# Editing an antibody against a VapC toxin

The target is a bacterial VapC family toxin from a type II toxin-antitoxin system.

Target sequence: MSAYLDTHVALWLYAGETERISKRAATLINRESMLASPIVLLELEYLREVGRVAATPQTVIAELKRRVGLAIQNRSLEAIAEQALDLDWTRDVFDRLIVAQAALDGAALVTTDRTIRKHYPKAVW

Starting antibody Fv, numbered sequentially along each chain: VH: EVQLVQSGGGLVKPGGSLRLSCAASGINLGLNYMSWVRQAPGKGLEWVSVIYDPEAIHYADSVKGRFTISRDNSKNTLYLQMNSLRAEDTAVYYCARILLTDELYNYFAYWGQGTLVTVSS VL: DIQMTQSPSSLSASVGDRVTITCRASQSIDSALNWYQQKPGKAPKLLIYAADNLQSGVPSRFSGSGSETEFTLTISSLHPDDFATYYCQQTFYANQFTFGQGTKVEIK

This is the structural model for those sequences.
Amino acid sequence: MSAYLDTHVALWLYAGETERISKRAATLINRESMLASPIVLLELEYLREVGRVAATPQTVIAELKRRVGLAIQNRSLEAIAEQALDLDWTRDVFDRLIVAQAALDGAALVTTDRTIRKHYPKAVW
Amino acid sequence: EVQLVQSGGGLVKPGGSLRLSCAASGINLGLNYMSWVRQAPGKGLEWVSVIYDPEAIHYADSVKGRFTISRDNSKNTLYLQMNSLRAEDTAVYYCARILLTDELYNYFAYWGQGTLVTVSS
Amino acid sequence: DIQMTQSPSSLSASVGDRVTITCRASQSIDSALNWYQQKPGKAPKLLIYAADNLQSGVPSRFSGSGSETEFTLTISSLHPDDFATYYCQQTFYANQFTFGQGTKVEIK
Repeated sequence: MSAYLDTHVALWLYAGETERISKRAATLINRESMLASPIVLLELEYLREVGRVAATPQTVIAELKRRVGLAIQNRSLEAIAEQALDLDWTRDVFDRLIVAQAALDGAALVTTDRTIRKHYPKAVW
Repeated sequence: EVQLVQSGGGLVKPGGSLRLSCAASGINLGLNYMSWVRQAPGKGLEWVSVIYDPEAIHYADSVKGRFTISRDNSKNTLYLQMNSLRAEDTAVYYCARILLTDELYNYFAYWGQGTLVTVSS
Repeated sequence: DIQMTQSPSSLSASVGDRVTITCRASQSIDSALNWYQQKPGKAPKLLIYAADNLQSGVPSRFSGSGSETEFTLTISSLHPDDFATYYCQQTFYANQFTFGQGTKVEIK
């Protein structure tokens, strides 16, 4: 009954780009409890450090908690890393760990990423 | 449809103050990235300020310390408070809504109609 | 600060002409380059975002290309409605947005 957001979708929601969200993704976001991997926080901070995003990770997460009930879901990093070992179709460490956590939970992942959608059966867009 | 309707321009003496307004419909301004851009008569576009959230606000160096961007979510309105105005601040001022590319870079997708500010003795 | 240089500053063209406008950045900006059209007395209108993405409702005769430091806006066959001033804009950093100086396209 829960679904994960990737970092891009979290930022588009934060930026108020609701018209950009697919009908399928919007239905899921409005119906389900939304989760994020702790790795999304790190990716948000990386984007801020390189100057592409101005908002802090804490501000983004707090606002999305209010708007879509977003919560950071904690799982064992060892379990996530073990799940990630088989995800050899990506070398992006952020994506790999985010997908691994969704997979560990058997959960949907809301993402537009074409590689993730090709390889993760529960990717939604 | 997204619409940005501007008001608050006019004639002001150097050293004076003016507040510009940009009222939105079709979007919730409290959830959106917004910017001010100006254009001096016969000149090009110059970025002035951006607001992402109350703690993430930036200004062009030419206006830093004199201009304040803000918004009132209950009125769905963006503001630019302009203090210590100078002749070189004379311009048409535009508000704009910022969207993100797939690579998370900004682009200015929707623009208000502009309002003229004239700073003259 | 990232500087944006457009060329030419102006050009004269006839209906049906192919028009090319170039924008150069003082450093690599990946694909963070947008193009706007502005007619006298009107607000700018977005044409192209992220170097080569056509905004909804913009005619397909407009196209963008380039990456890194060199970008091009092309109008494949100029229409009477296309006589305007065109601006590029970089948005590489979230705290700094720079426009080119503009290119005025005039009727010959």

All structures and binding effects described here were computed, not measured in a laboratory.

## 1. Light Y93F

The light Y93F mutant was predicted to bind far worse than the starting design. In CDR-L3, Tyr93 had rested against target Gly51, whereas phenylalanine only grazed Val50 and Gly51. New contacts from light Phe92 to target Arg52 and light Ala94 to target Ala54 did not compensate. The missing hydroxyl may have helped position the ring.

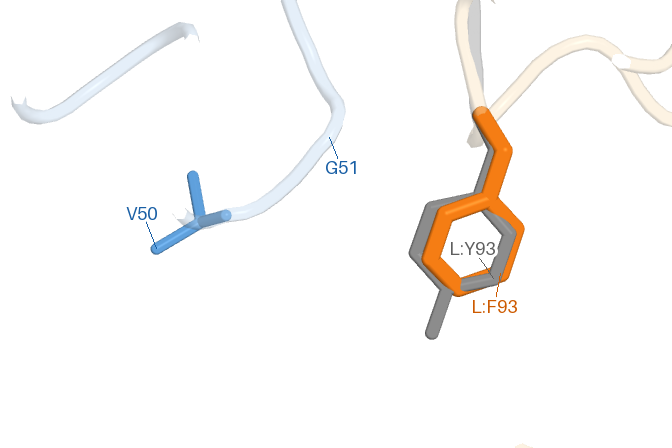
Light Y93F beside target Val50 and Gly51, with the old side chain gray, the new one orange and target residues blue. Throughout, dashed lines are the polar contacts of just the one model drawn; a bond that most other predictions lack is treated as absent in the text.

## 2. Light Y93Q

Light Y93Q also gave far worse predicted binding. Glutamine kept a polar tip but gave up the ring that had covered target Gly51, suggesting that polarity alone could not replace tyrosine. The complex could not be modelled reliably, so the new contacts were unknown.

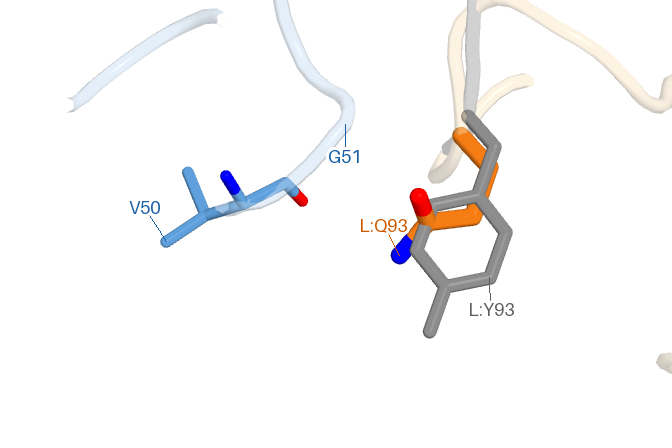
Light Y93Q with target Val50 and Gly51.

## 3. Light A94P

With light A94P, the antibody was predicted to bind much worse. Ala94 in CDR-L3 had touched target Val53 and formed a backbone-to-backbone hydrogen bond with Gly51. Proline lacks an amide hydrogen and restricts the backbone, either of which could have disrupted this pairing, though no dependable structure emerged to confirm it.

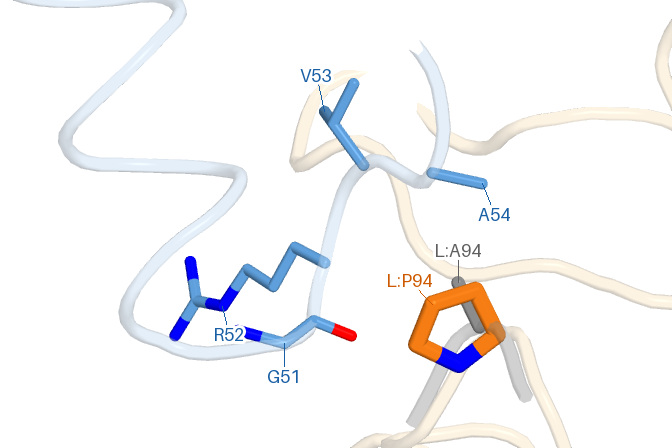
Light A94P with target Gly51, Arg52, Val53 and Ala54.

## 4. Heavy L100Y

Heavy L100Y left predicted binding about the same, and the starting design was kept. Like leucine, this CDR-H3 tyrosine lay against target Leu11 and Trp12 and made backbone hydrogen bonds to Glu17 and Arg20. It also reached target Ala15, but heavy Leu31 lost its hold on target Gly16 and Arg67, perhaps cancelling the gain.

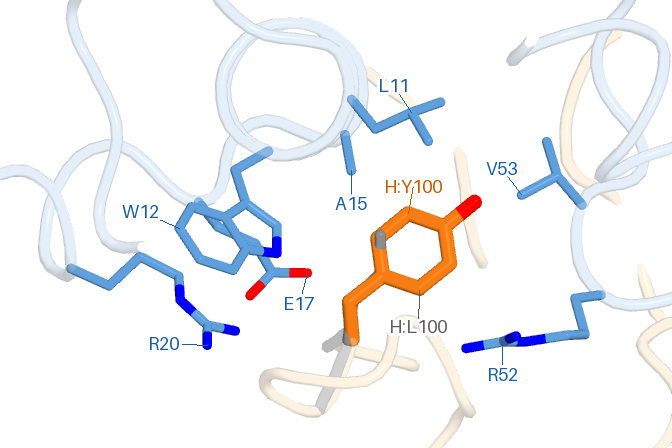
Heavy L100Y amid target Leu11, Trp12, Ala15, Glu17 and Arg20.

## 5. Light Y93R

The light Y93R mutant was predicted to bind worse. Arginine formed a hydrogen bond to the backbone of target Val50 but lost tyrosine's contact with Gly51. Glycine leaves the backbone exposed, and a flat ring probably suited that surface better than a flexible, charged chain.

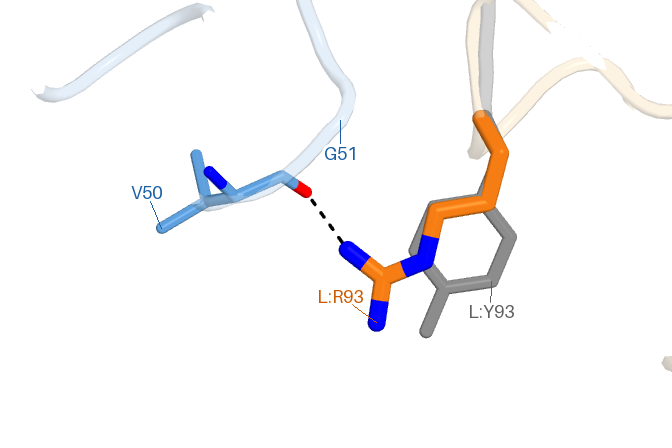
Light Y93R with target Val50 and Gly51.

## 6. Heavy L31I

Heavy L31I was predicted to bind better and became the best design so far. Leu31 in CDR-H1 had touched target Arg67 and shared a backbone hydrogen bond with Gly16. Isoleucine lost that bond but nestled against both residues. Its branch nearer the backbone may have given a snugger fit.

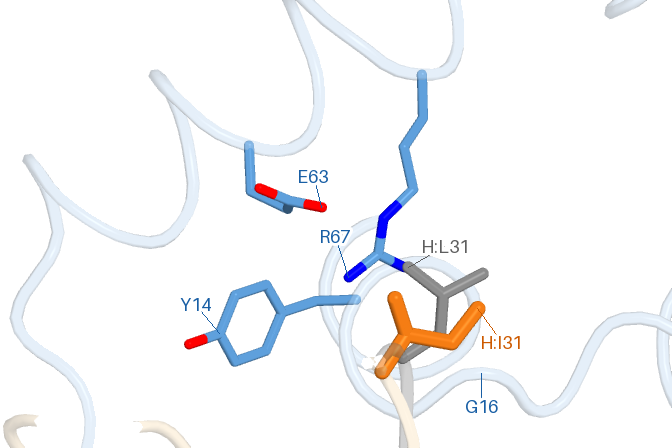
Heavy L31I with target Tyr14, Gly16, Glu63 and Arg67.

## 7. Heavy Y52F

Adding heavy Y52F to the L31I design made predicted binding far worse. Tyr52 in CDR-H2 had leaned on target Ala54, and the mutant yielded no trustworthy model. Only a hydroxyl was removed, and the original contacts did not explain why it mattered.

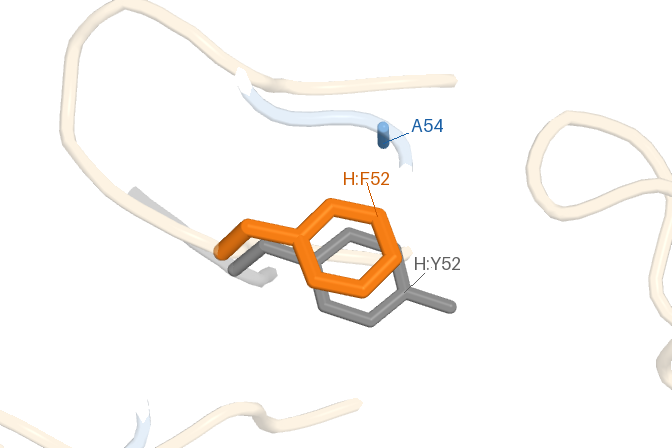
Heavy Y52F with target Ala54.

## 8. Heavy A56I

Heavy A56I was predicted to bind worse than the best design so far. Ala56 in CDR-H2 had touched target Ala54, and isoleucine extended that contact to Ala55. The extra reach may have come with crowding against this target loop.

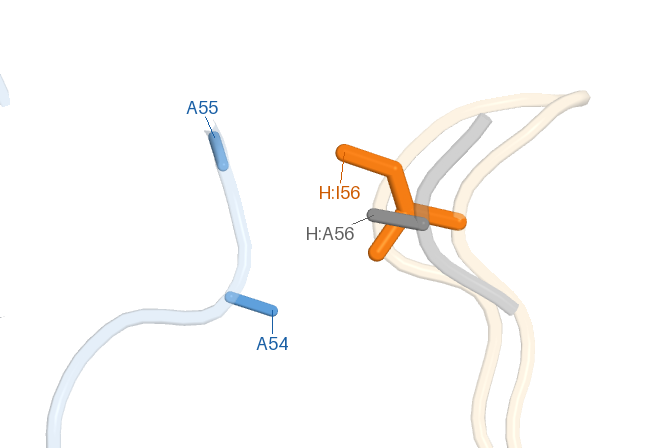
Heavy A56I with target Ala54 and Ala55.

## 9. Light Y93F

Tried again, now with heavy Ile31 present, light Y93F was predicted to bind worse. This time phenylalanine kept tyrosine's contact with target Gly51, so lost packing could not explain the result. The hydroxyl again seemed useful, although it had no identified partner on the target.

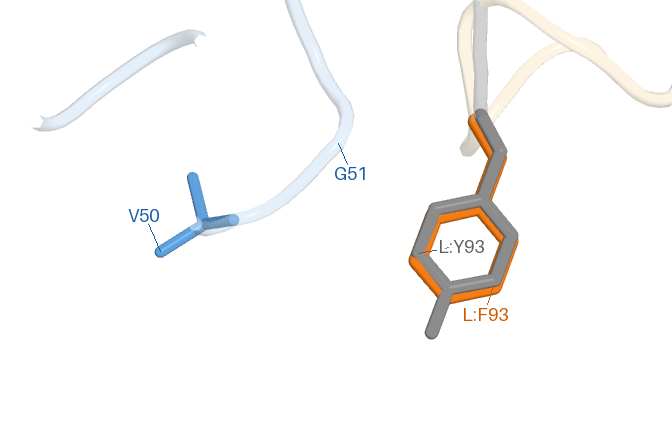
Light Y93F with target Val50 and Gly51.

## 10. Heavy D53R

Predicted binding was far worse with heavy D53R. Asp53 in CDR-H2 had sat against target Tyr14 and hydrogen-bonded to it. Arginine's greater length and opposite charge probably upset that arrangement, but its placement was too uncertain to tell.

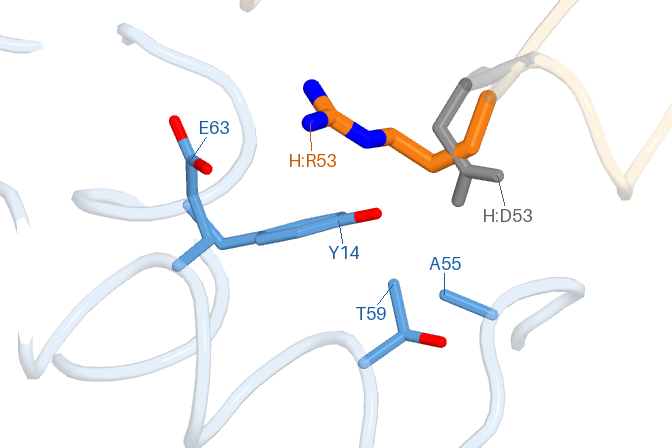
Heavy D53R with target Tyr14, Ala55, Thr59 and Glu63.

## 11. Heavy N32S

The heavy N32S mutant was predicted to bind better, making L31I+N32S the best design so far. Asn32 in CDR-H1 had brushed target Ala15 and Gly16, while serine brushed only Ala15. Elsewhere, heavy Tyr105 gained a hydrogen bond to target Arg52. The benefit may have been indirect, with the smaller side chain letting neighbouring loops settle.

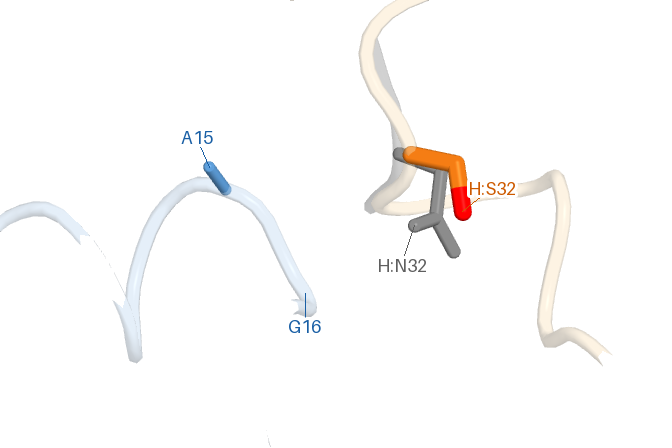
Heavy N32S with target Ala15 and Gly16.

## 12. Heavy L100F

Heavy L100F was predicted to bind far worse. Phenylalanine kept leucine's contacts with target Leu11 and Trp12 and added packing against Ala15 and Glu17, but its backbone hydrogen bond to Arg20 gave way to one with Trp12.

The rest of CDR-H3 changed too. Heavy Asp102 lost its salt bridge to target Arg20, and heavy Tyr105 its hydrogen bond to target Arg52. These losses apparently outweighed new bonds from heavy Leu104 to Arg52 and heavy Tyr107 to Arg20. Tyrosine had been tolerated here in the starting design, so ring size alone was an unlikely cause.

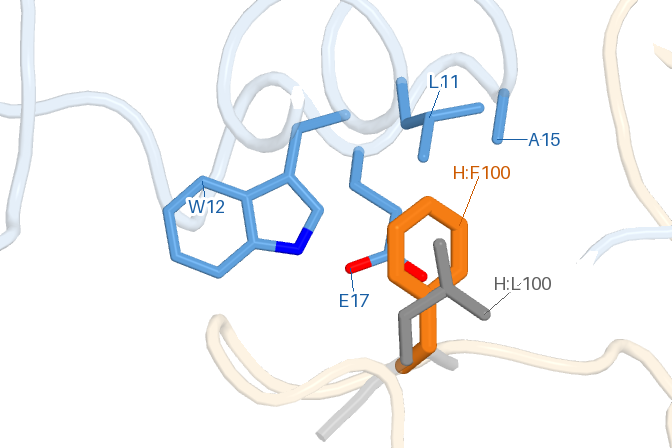
Heavy L100F with target Leu11, Trp12, Ala15 and Glu17.

## 13. Heavy S32F

The heavy S32F mutant was predicted to bind much worse. Despite its bulk, phenylalanine only skimmed target Ala15 and Gly16. Heavy Asp53 and Leu100 picked up contacts with target Thr59 and Ala15, respectively, but heavy Tyr105 lost its hydrogen bond to target Arg52. Together with N32S, this suggested that position 32 favored a small residue.

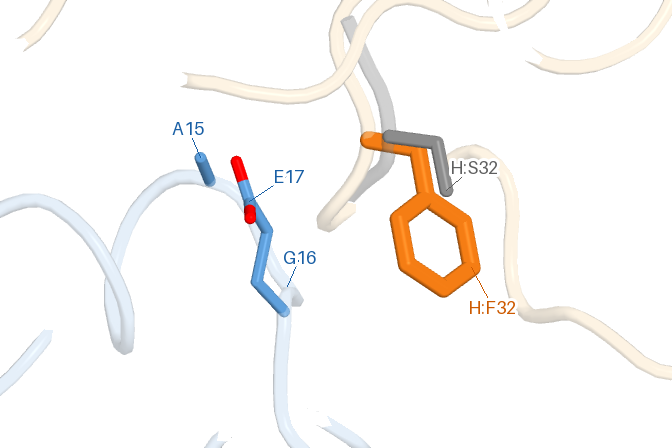
Heavy S32F with target Ala15, Gly16 and Glu17.

## 14. Heavy L99R

Heavy L99R gave worse predicted binding. Leu99 in CDR-H3 had lain against target Glu17. Arginine formed salt bridges with Glu17 and Glu19 but also approached the positive Arg20. Meanwhile, heavy Asp102 lost its backbone hydrogen bond to target His8, and heavy Tyr105 its bond to target Arg52. Repulsion and these losses plausibly outweighed the new attractions.

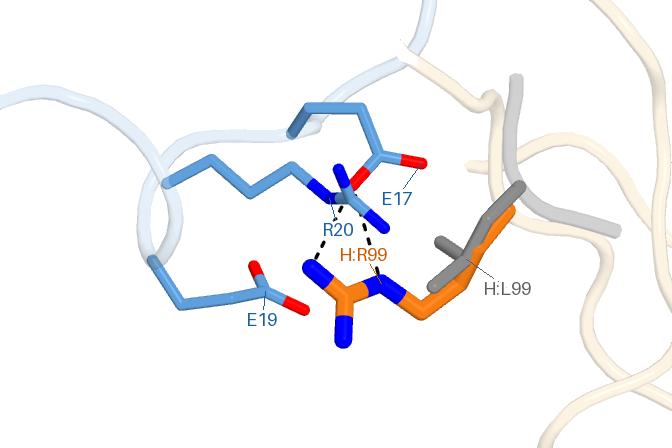
Heavy L99R with target Glu17, Glu19 and Arg20.

## 15. Heavy H58F

With heavy H58F, the antibody was predicted to bind better, and the edit joined the best design so far. His58 in CDR-H2 had made only glancing contact with target Ala54, whereas phenylalanine sat firmly against it. A nonpolar ring was probably a better partner for alanine's methyl group.

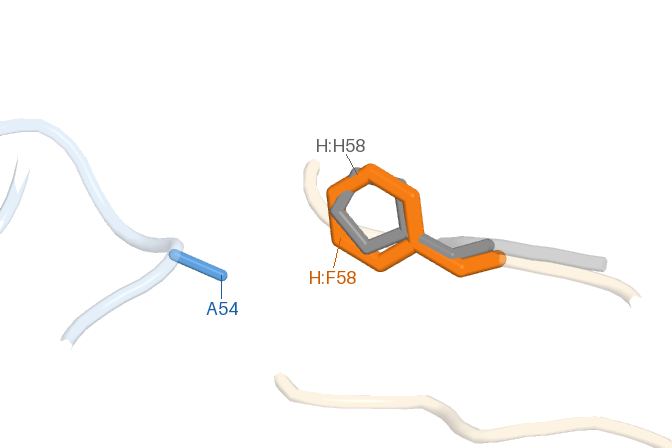
Heavy H58F with target Ala54.

## 16. Heavy T101S

Predicted binding was essentially unchanged by heavy T101S, which was not kept. Threonine and serine at this CDR-H3 position both lay at the fringe of target Trp12 and Arg20, so the methyl group seemed dispensable. Heavy Leu100 lost contact with target Leu11 without an evident penalty.

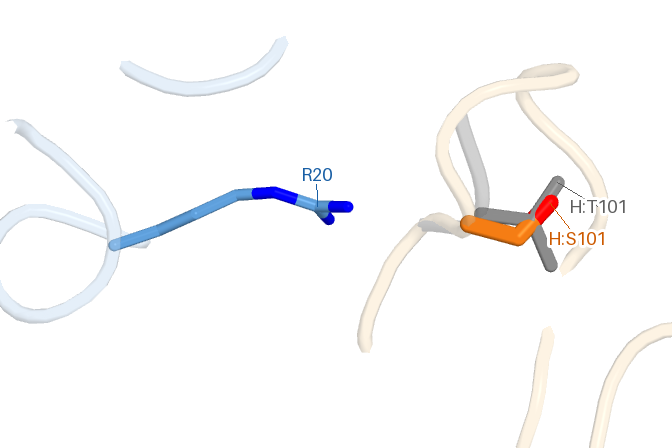
Heavy T101S with target Arg20.

## 17. Light N95S

Light N95S was predicted to bind about as well as the best design so far and was not kept. Neither side chain at this CDR-L3 position touched the target consistently, which probably explained the indifference.

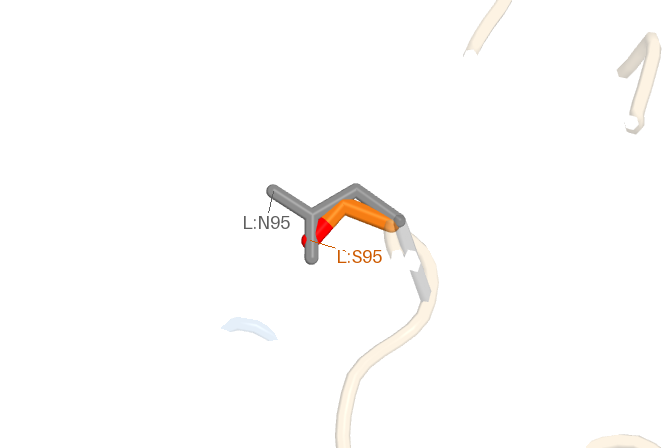
Light N95S, with no target residue close enough to draw.

## The final design and what the target favors

The best design overall was heavy L31I+N32S+H58F, which was predicted to bind far better than the start.

Final sequence: VH: EVQLVQSGGGLVKPGGSLRLSCAASGINLGISYMSWVRQAPGKGLEWVSVIYDPEAIFYADSVKGRFTISRDNSKNTLYLQMNSLRAEDTAVYYCARILLTDELYNYFAYWGQGTLVTVSS VL: DIQMTQSPSSLSASVGDRVTITCRASQSIDSALNWYQQKPGKAPKLLIYAADNLQSGVPSRFSGSGSETEFTLTISSLHPDDFATYYCQQTFYANQFTFGQGTKVEIK

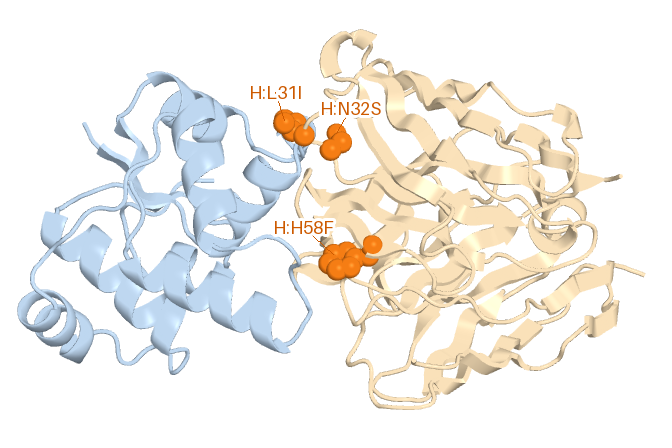
The final complex, with the target pale blue, the antibody pale orange and the side chains that differ from the start as orange spheres.

In the models, heavy Leu100 and Leu104 covered a largely nonpolar helical patch around target His8, Leu11, Trp12 and Leu47. Heavy Arg97 and Asp102 supplied complementary charges for target Glu19 and Arg20. Nearby, heavy Tyr33 lay against target Tyr14 and Ala15, and the predictions favored isoleucine at heavy 31, a small serine at 32, aspartate at 53 and leucine at 99.

The target loop from Gly51 to Ala54 was held by both chains, with heavy Glu103 and Tyr105 hydrogen-bonding to Arg52. Here the predictions favored tyrosines at light 93 and heavy 52, a backbone free to hydrogen-bond at light 94, a small side chain at heavy 56 and a nonpolar ring at heavy 58.

They disfavored removing those tyrosine hydroxyls, proline at light 94, added bulk at heavy 32 or 56, phenylalanine at heavy 100, and arginine at heavy 53, heavy 99 or light 93. Overall, they favored modest improvements in fit that preserved the polar network around target Arg20 and Arg52.